Student: The target is a bacterial PRD domain-containing protein: MNLETRLEILHSSSVIDTDTKDIMVKIINMFKDKYNIILTEENASMMVTHISMAIMRVKNNEDIKSIDVAAYQEVLENENYEKVLEIYDDILAISNISFPEDEKKYILVNICVILENI

The starting antibody Fv, numbered sequentially along each chain, is: VH: EVQLVQSGAEVKKPGESLKISCKGSGYTPIIYAVGWVRQMPGKGLEWMGIILRRKSDIRYSPSFQGQVTISADKSITTAYLQWSSLKASDTAMYYCARAISVGGSIRFELWGQGTLVTVSS VL: DIVMTQTPLSSPVTLGQPASISCRSSQSLLSPDNMFMLSWLQQRPGQPPRLLIYENMFRASGVPDRFSGSGAGTDFTLKISRVEAEDVGVYYCMQTLQYPFTFGGGTKVEIK

Co-folded model of the target and the binder:
Amino acid sequence: MNLETRLEILHSSSVIDTDTKDIMVKIINMFKDKYNIILTEENASMMVTHISMAIMRVKNNEDIKSIDVAAYQEVLENENYEKVLEIYDDILAISNISFPEDEKKYILVNICVILENI
Amino acid sequence: EVQLVQSGAEVKKPGESLKISCKGSGYTPIIYAVGWVRQMPGKGLEWMGIILRRKSDIRYSPSFQGQVTISADKSITTAYLQWSSLKASDTAMYYCARAISVGGSIRFELWGQGTLVTVSS
Amino acid sequence: DIVMTQTPLSSPVTLGQPASISCRSSQSLLSPDNMFMLSWLQQRPGQPPRLLIYENMFRASGVPDRFSGSGAGTDFTLKISRVEAEDVGVYYCMQTLQYPFTFGGGTKVEIK
Repeated sequence: MNLETRLEILHSSSVIDTDTKDIMVKIINMFKDKYNIILTEENASMMVTHISMAIMRVKNNEDIKSIDVAAYQEVLENENYEKVLEIYDDILAISNISFPEDEKKYILVNICVILENI
Repeated sequence: EVQLVQSGAEVKKPGESLKISCKGSGYTPIIYAVGWVRQMPGKGLEWMGIILRRKSDIRYSPSFQGQVTISADKSITTAYLQWSSLKASDTAMYYCARAISVGGSIRFELWGQGTLVTVSS
Repeated sequence: DIVMTQTPLSSPVTLGQPASISCRSSQSLLSPDNMFMLSWLQQRPGQPPRLLIYENMFRASGVPDRFSGSGAGTDFTLKISRVEAEDVGVYYCMQTLQYPFTFGGGTKVEIK
């Protein structure tokens, strides 16, 4: 199982649309090309799924539960916080999506986890 | 290749203590968690608890809270399951499983070979 | 605790024919990311459990495509499209939405 196969299953099951799948491929490639980070099913399956669903929720005008305060506090205290924000801005640029604050917080947590495991 | 290797089979008497181990070969990334599962002879699987290595957080199933202790070494390569005083009803196969725990999502993709614990007079 | 109920308890199947195993949870397994936090495990005779399917629909590494998961909400199905001799064993569903994690009672698949 790899991230490309995950996206194909989500797309073929109508969980995500073609545009969202294409955006996610660009995001995966951006991690490799700009940050020299190879995303895999092991290290990034949750981030890839979360961003995919965040895009679909925004398109469908759907909300998400607020993130656990303790989880988000770890982002704010992370020594890589500035890099996390830089990566987030690159994701915004690729997706052209204006994420609500609750979606942003979840995405930041997922980026932190990836950076801590490289 | 990453594998989970558990300590060997144990034959014990009621009242004795026991500590069994689960060791990852290669390395143990910070995001991994280790869960423990009991299988009584001829029965199904029971989740006992999990240690979340990132925060040294331990969660027990209510059925096992206070009955066993889950721990890991500081090098984070080995997890342990221990009893202070074994009972005959602790006779079972015990599995460890490594989980990926990212953003609250957990799956147990790598399993140890099991440790058979026999407790009898 | 989320109760997981599997049916049937035993599924004798002719070699090469499909098998279908049902799992029902006492409450929805839907996560905030619209994924169902359900795994399927296989335990061959004398072996440890092996992850087959996670998040209801994703096959674990090395799992053949004859295994598939489907369902939503509280009702889930594992299908084996063409049963092979190596598929003999007990299959468990497991929820990982909330602590304590819980298993179904198991379904024994055997060749008749």

Tutor: Every structure and outcome here is a computed prediction, with no binding measurements behind it.

Student: What does heavy G104D+S105G do?

Tutor: It is predicted to strengthen binding and becomes the running best. The contacts don't explain why. In CDR-H3, position 104 has no steady partner before or after, and position 105 only grazes target Met46 either way.

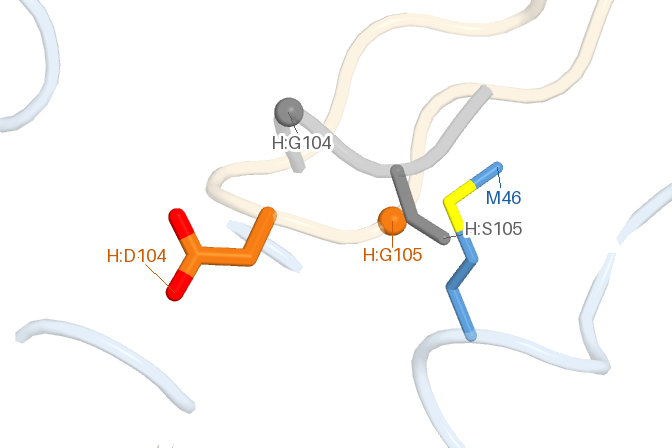
Heavy G104D+S105G near target Met46, with old side chains gray, new ones orange and target residues blue. Throughout, dashed lines are the polar contacts of just the one model drawn; some don't hold up in repeat predictions, and the text doesn't count them.

Student: And adding heavy I31G+R53H+R54N+G105L?

Tutor: That design is superior by the score, so all four edits carry forward. Heavy Leu105 rests against target Met46 and Thr49, plausibly burying surface that glycine cannot. Heavy His53 hydrogen-bonds to target Glu74, replacing the salt bridges of both arginines, while heavy Gly31 gives up target Glu116 and Asn117. The pose also shifts, and no single edit can take the credit.

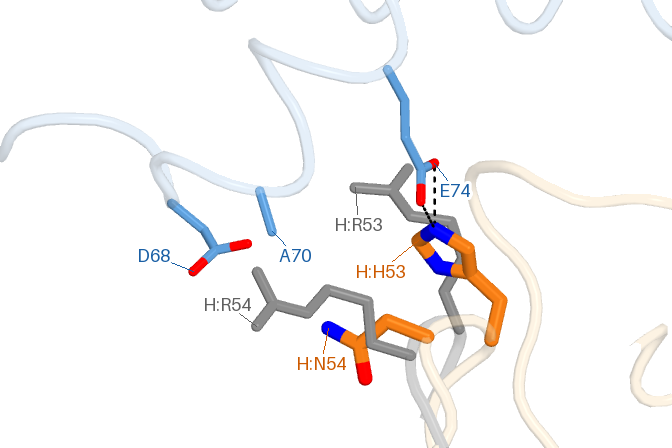
Heavy R53H+R54N near target Asp68, Ala70 and Glu74, with the old binder overlaid on the new pose.

Student: What about heavy L105D with light D33E+E55R+F58L?

Tutor: Predicted binding weakens sharply, and the design has no reliable pose. I can only infer causes from the old contacts: light Arg55 would face target Arg6 with a like charge where glutamate forms a salt bridge, and heavy Asp105 would put a charge against target Met46.

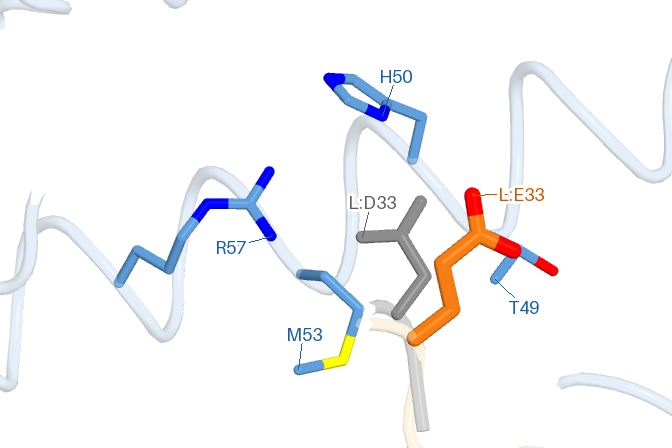
Light D33E overlaid on the earlier pose, near target Thr49, His50, Met53 and Arg57.

Student: How does light M57V fare?

Tutor: It is about level by the score, and the running best stands. Light Met57 in CDR-L2 leans on target Ile9, whereas the shorter valine only brushes it and target Met1. That contact seems to matter little.

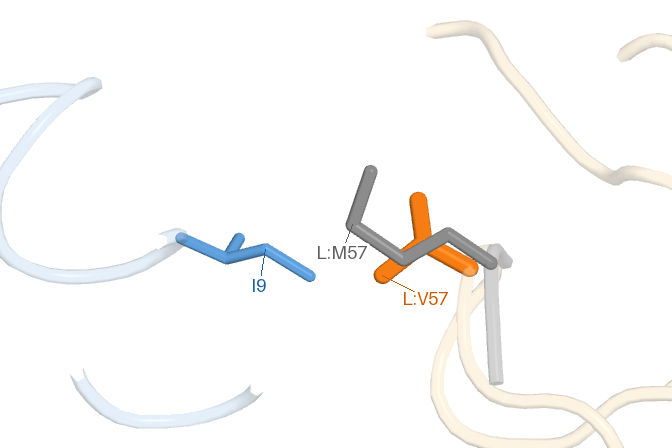
Light M57V beside target Ile9.

Student: And light N34I+F58M?

Tutor: The pair is inferior by the score and is dropped. Light Ile34 keeps target Val15 and adds Met53, while light Met58 meets target Met1, Arg6 and Ile9, as phenylalanine does. A flat ring may fit that patch better than a flexible chain, but either edit could be responsible.

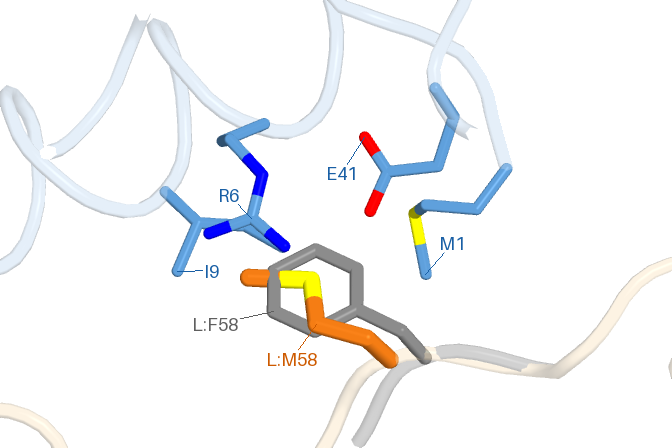
Light F58M among target Met1, Arg6, Ile9 and Glu41.

Student: What happens with light M35Y?

Tutor: It is predicted to weaken binding greatly. Both side chains contact target Thr49 from CDR-L1, but with tyrosine, light Tyr54 loses its packing against target Glu41, and heavy Tyr27 and Pro29 reach target Glu116. Such scattered changes suggest that the bulky ring nudges the whole interface.

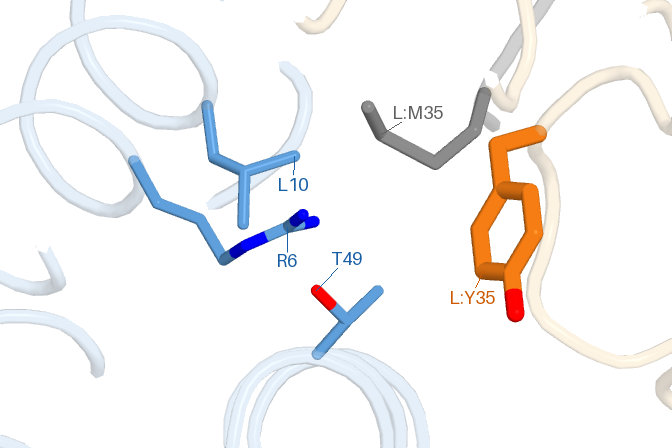
Light M35Y with target Arg6, Leu10 and Thr49.

Student: And heavy G103N?

Tutor: Predicted binding hardly changes, so glycine stays. Heavy Gly103 just skims target Tyr106, while asparagine lies against target His50 and Tyr106 and hydrogen-bonds to Asn110. Heavy Asp104 also gains a salt bridge to target Lys65. The cost of stripping water from these polar groups may cancel the benefit.

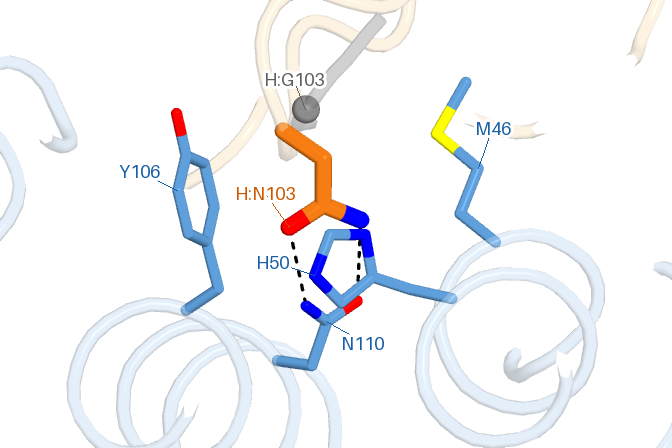
Heavy G103N with target Met46, His50, Tyr106 and Asn110.

Student: What of heavy I30F+I100N+S101F with light E55Y?

Tutor: That design is far inferior by the score. Heavy Phe30 adds target Val109 and heavy Phe101 reaches target Ala71, but light Tyr55 cannot keep the salt bridge to target Arg6. Target Met46 also loses heavy Leu105 and faces polar heavy Asn100 instead of isoleucine. Poorer nonpolar cover there may contribute, though the four edits can't be separated.

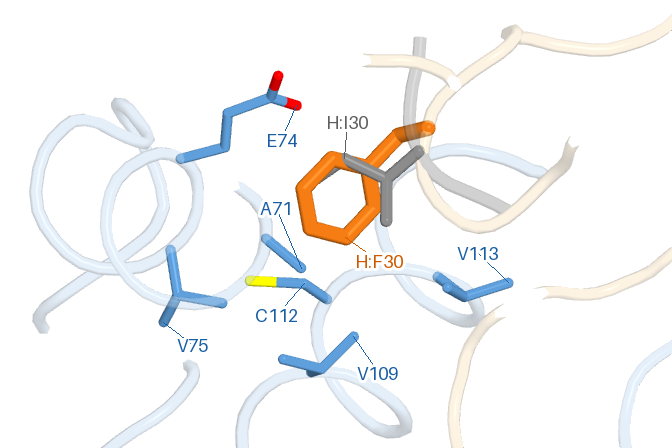
Heavy I30F among target Ala71, Glu74, Val75, Val109, Cys112 and Val113.

Student: How about light Y54G?

Tutor: It is predicted to weaken binding, so tyrosine stays. This framework residue lies against target Glu41 and hydrogen-bonds to it. Glycine does neither, and neighboring light Glu55 loses its salt bridge to target Arg6. The cause could be those losses or a looser backbone just before CDR-L2.

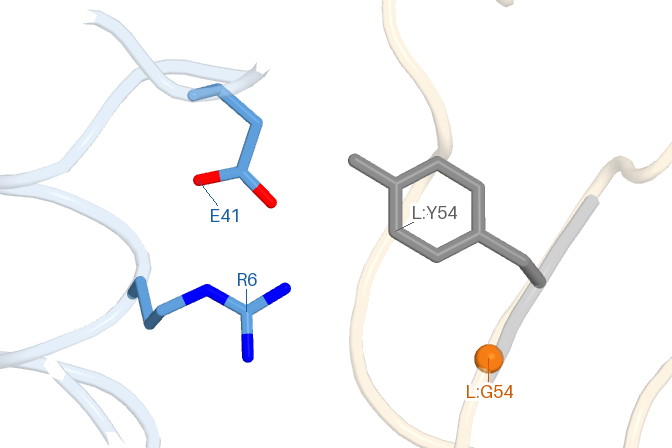
Light Y54G near target Arg6 and Glu41.

Student: And heavy V102F with light P32M?

Tutor: The score is much the same, and neither edit is kept. Heavy Phe102 retains target Met46 and Asn110 and adds Val109 and Val113. Light Pro32 only grazes target Met53 and Arg57, whereas methionine makes a backbone hydrogen bond to Arg57 and reaches target Ile64 and Tyr106. The contacts don't reveal why this brings no gain.

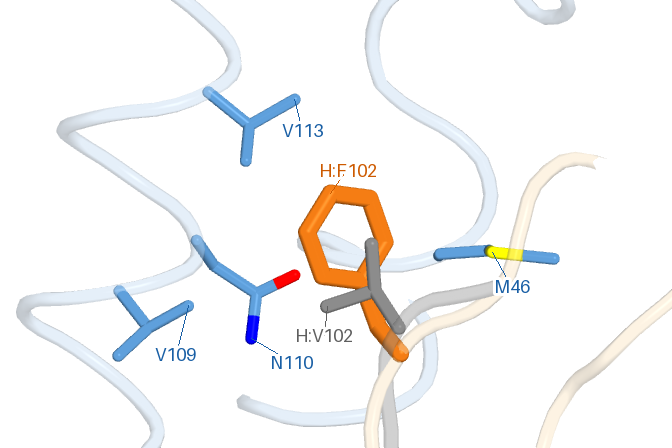
Heavy V102F with target Met46, Val109, Asn110 and Val113.

Student: What does light P32I do?

Tutor: It is predicted to strengthen binding and joins the running best. Light Ile32 makes the backbone hydrogen bond to target Arg57 and sits against target Ile64, while light Asp33 settles onto target His50. Replacing proline may let CDR-L1 adjust. Methionine makes similar contacts, so either isoleucine's branched shape fits better or heavy V102F masks a benefit in that design.

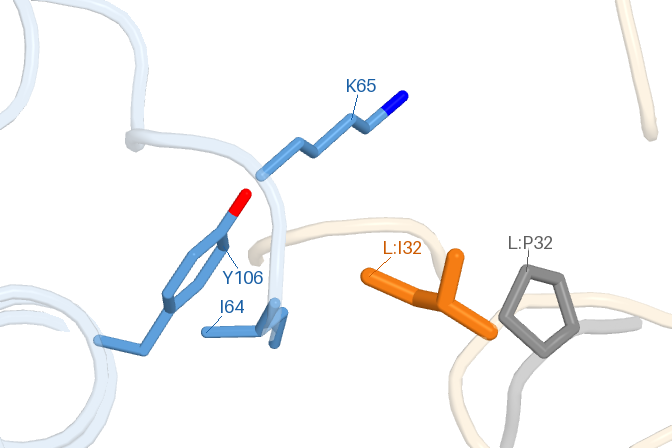
Light P32I near target Ile64, Lys65 and Tyr106.

Student: And heavy I30L with light F58L?

Tutor: By the score, this design is inferior. Heavy Leu30 keeps target Glu74 and Val113 and trades Glu116 for Cys112. Light Leu58 holds only target Met1, losing Arg6 and Ile9. That again hints at a need for the ring, without isolating it.

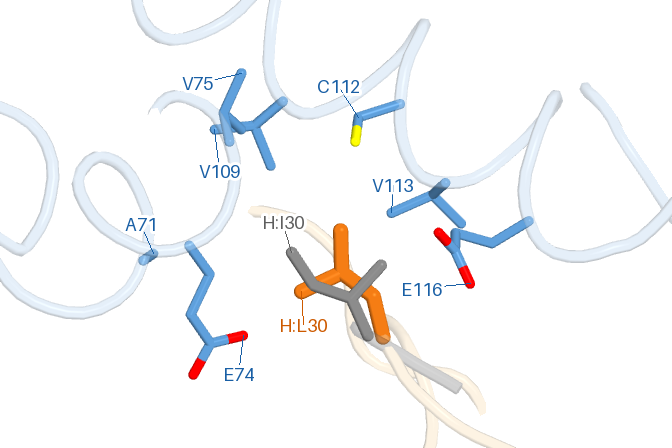
Heavy I30L among target Ala71, Glu74, Val75, Val109, Cys112, Val113 and Glu116.

Student: What about heavy I100K?

Tutor: Predicted binding is essentially unchanged, and the running best stands. Like isoleucine, lysine covers target Met46, presumably with its carbon chain, and it adds hydrogen bonds to the backbone of target Glu42 and Asn43. Heavy Leu105 slips off target Thr49, perhaps offsetting them.

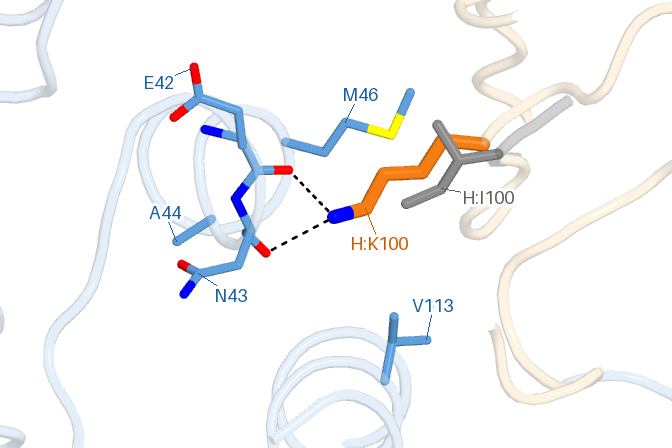
Heavy I100K with target Glu42, Asn43, Ala44 and Met46.

Student: And heavy I30M+I100K?

Tutor: Together they are superior by the score, and both are kept. Heavy Lys100 makes the contacts just described. In CDR-H1, heavy Met30 retains target Glu74, Val113 and Glu116, adds Cys112 and forms a backbone hydrogen bond to Asn117, which loses its bond to heavy Tyr32. Since lysine alone is neutral, methionine probably makes the difference, at least alongside it. Its unbranched chain may fit more easily between the target's helices.

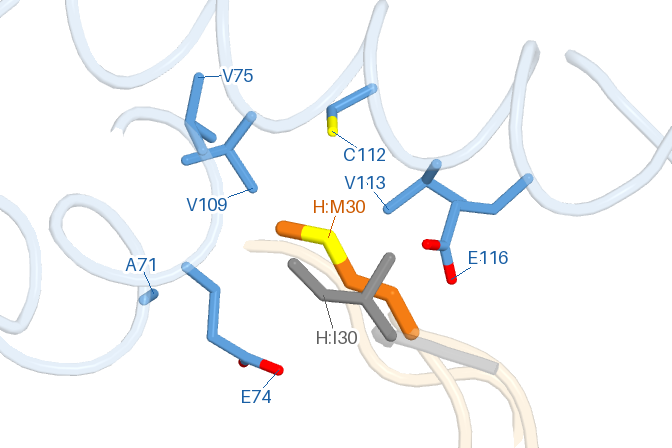
Heavy I30M among target Ala71, Glu74, Val75, Val109, Cys112, Val113 and Glu116.

Student: How does light N34G+M35I compare?

Tutor: It roughly ties with the running best by the score and is not adopted. Light Gly34 keeps only a faint touch on target Met53, where asparagine packs, and light Ile35 still meets target Thr49. Position 35 seems to accept an aliphatic replacement more readily than tyrosine.

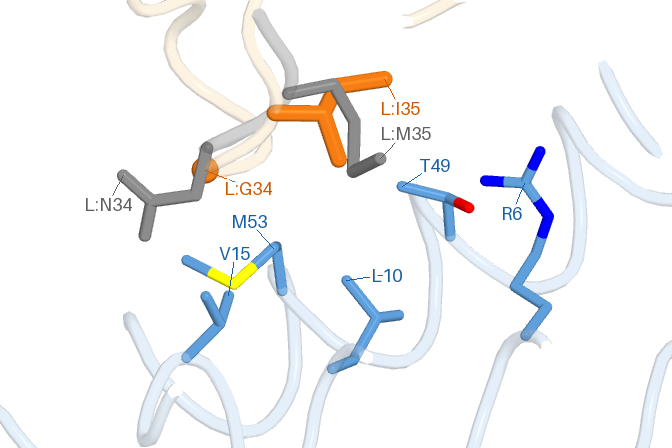
Light N34G+M35I with target Arg6, Leu10, Val15, Thr49 and Met53.

Student: And light Y54S?

Tutor: Predicted binding holds about steady, and tyrosine remains. Serine loses target Glu41, and light Glu55 loses target Arg6, just as with glycine, so those losses alone can't explain glycine's result. Serine may keep the backbone firmer, or new contacts may compensate: light Ile32 reaches target Lys65, and light Met35 reaches target Leu10 and Val15.

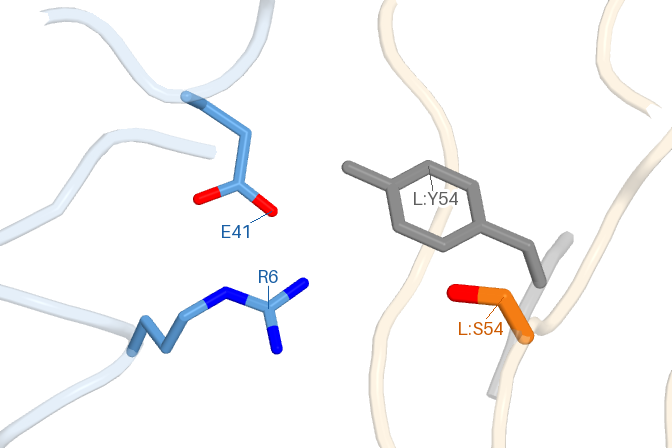
Light Y54S near target Arg6 and Glu41.

Student: Which design is best overall?

Tutor: The one with heavy I30M+I31G+R53H+R54N+I100K+G104D+S105L and light P32I. It is far superior to the start by the score, with a confidently predicted interface: VH: EVQLVQSGAEVKKPGESLKISCKGSGYTPMGYAVGWVRQMPGKGLEWMGIILHNKSDIRYSPSFQGQVTISADKSITTAYLQWSSLKASDTAMYYCARAKSVGDLIRFELWGQGTLVTVSS VL: DIVMTQTPLSSPVTLGQPASISCRSSQSLLSIDNMFMLSWLQQRPGQPPRLLIYENMFRASGVPDRFSGSGAGTDFTLKISRVEAEDVGVYYCMQTLQYPFTFGGGTKVEIK

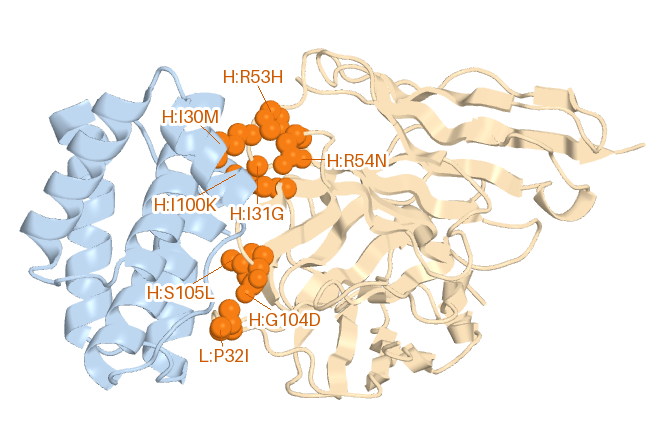
The final complex, with the target pale blue, the binder pale orange and side chains that differ from the start as orange spheres.

Student: So what does this target want from a binder?

Tutor: The predictions favor nonpolar cover for its helices, edged with polar contacts. On the heavy chain, that means flexible Met30 against target Cys112 and Val113, and Val102, Leu105 and the stem of Lys100 around target Met46. Heavy His53 and Arg107 supply hydrogen bonds to target Glu74 and Ser45, respectively.

On the light chain, they favor branched Ile32 against target Ile64, acidic Asp33 at target His50 and Arg57, methionine or isoleucine at 35 against target Thr49, and aromatic Phe58 over target Met1, Arg6 and Ile9. Light Glu55 complements target Arg6, though that salt bridge appears dispensable.

They disfavor tyrosine at light 35 and glycine at light 54. Less certainly, because the evidence comes from combined edits, they disfavor replacing light Glu55 or Phe58, or placing short polar side chains at heavy 100 or 105. Extra contacts alone often leave predicted binding no stronger.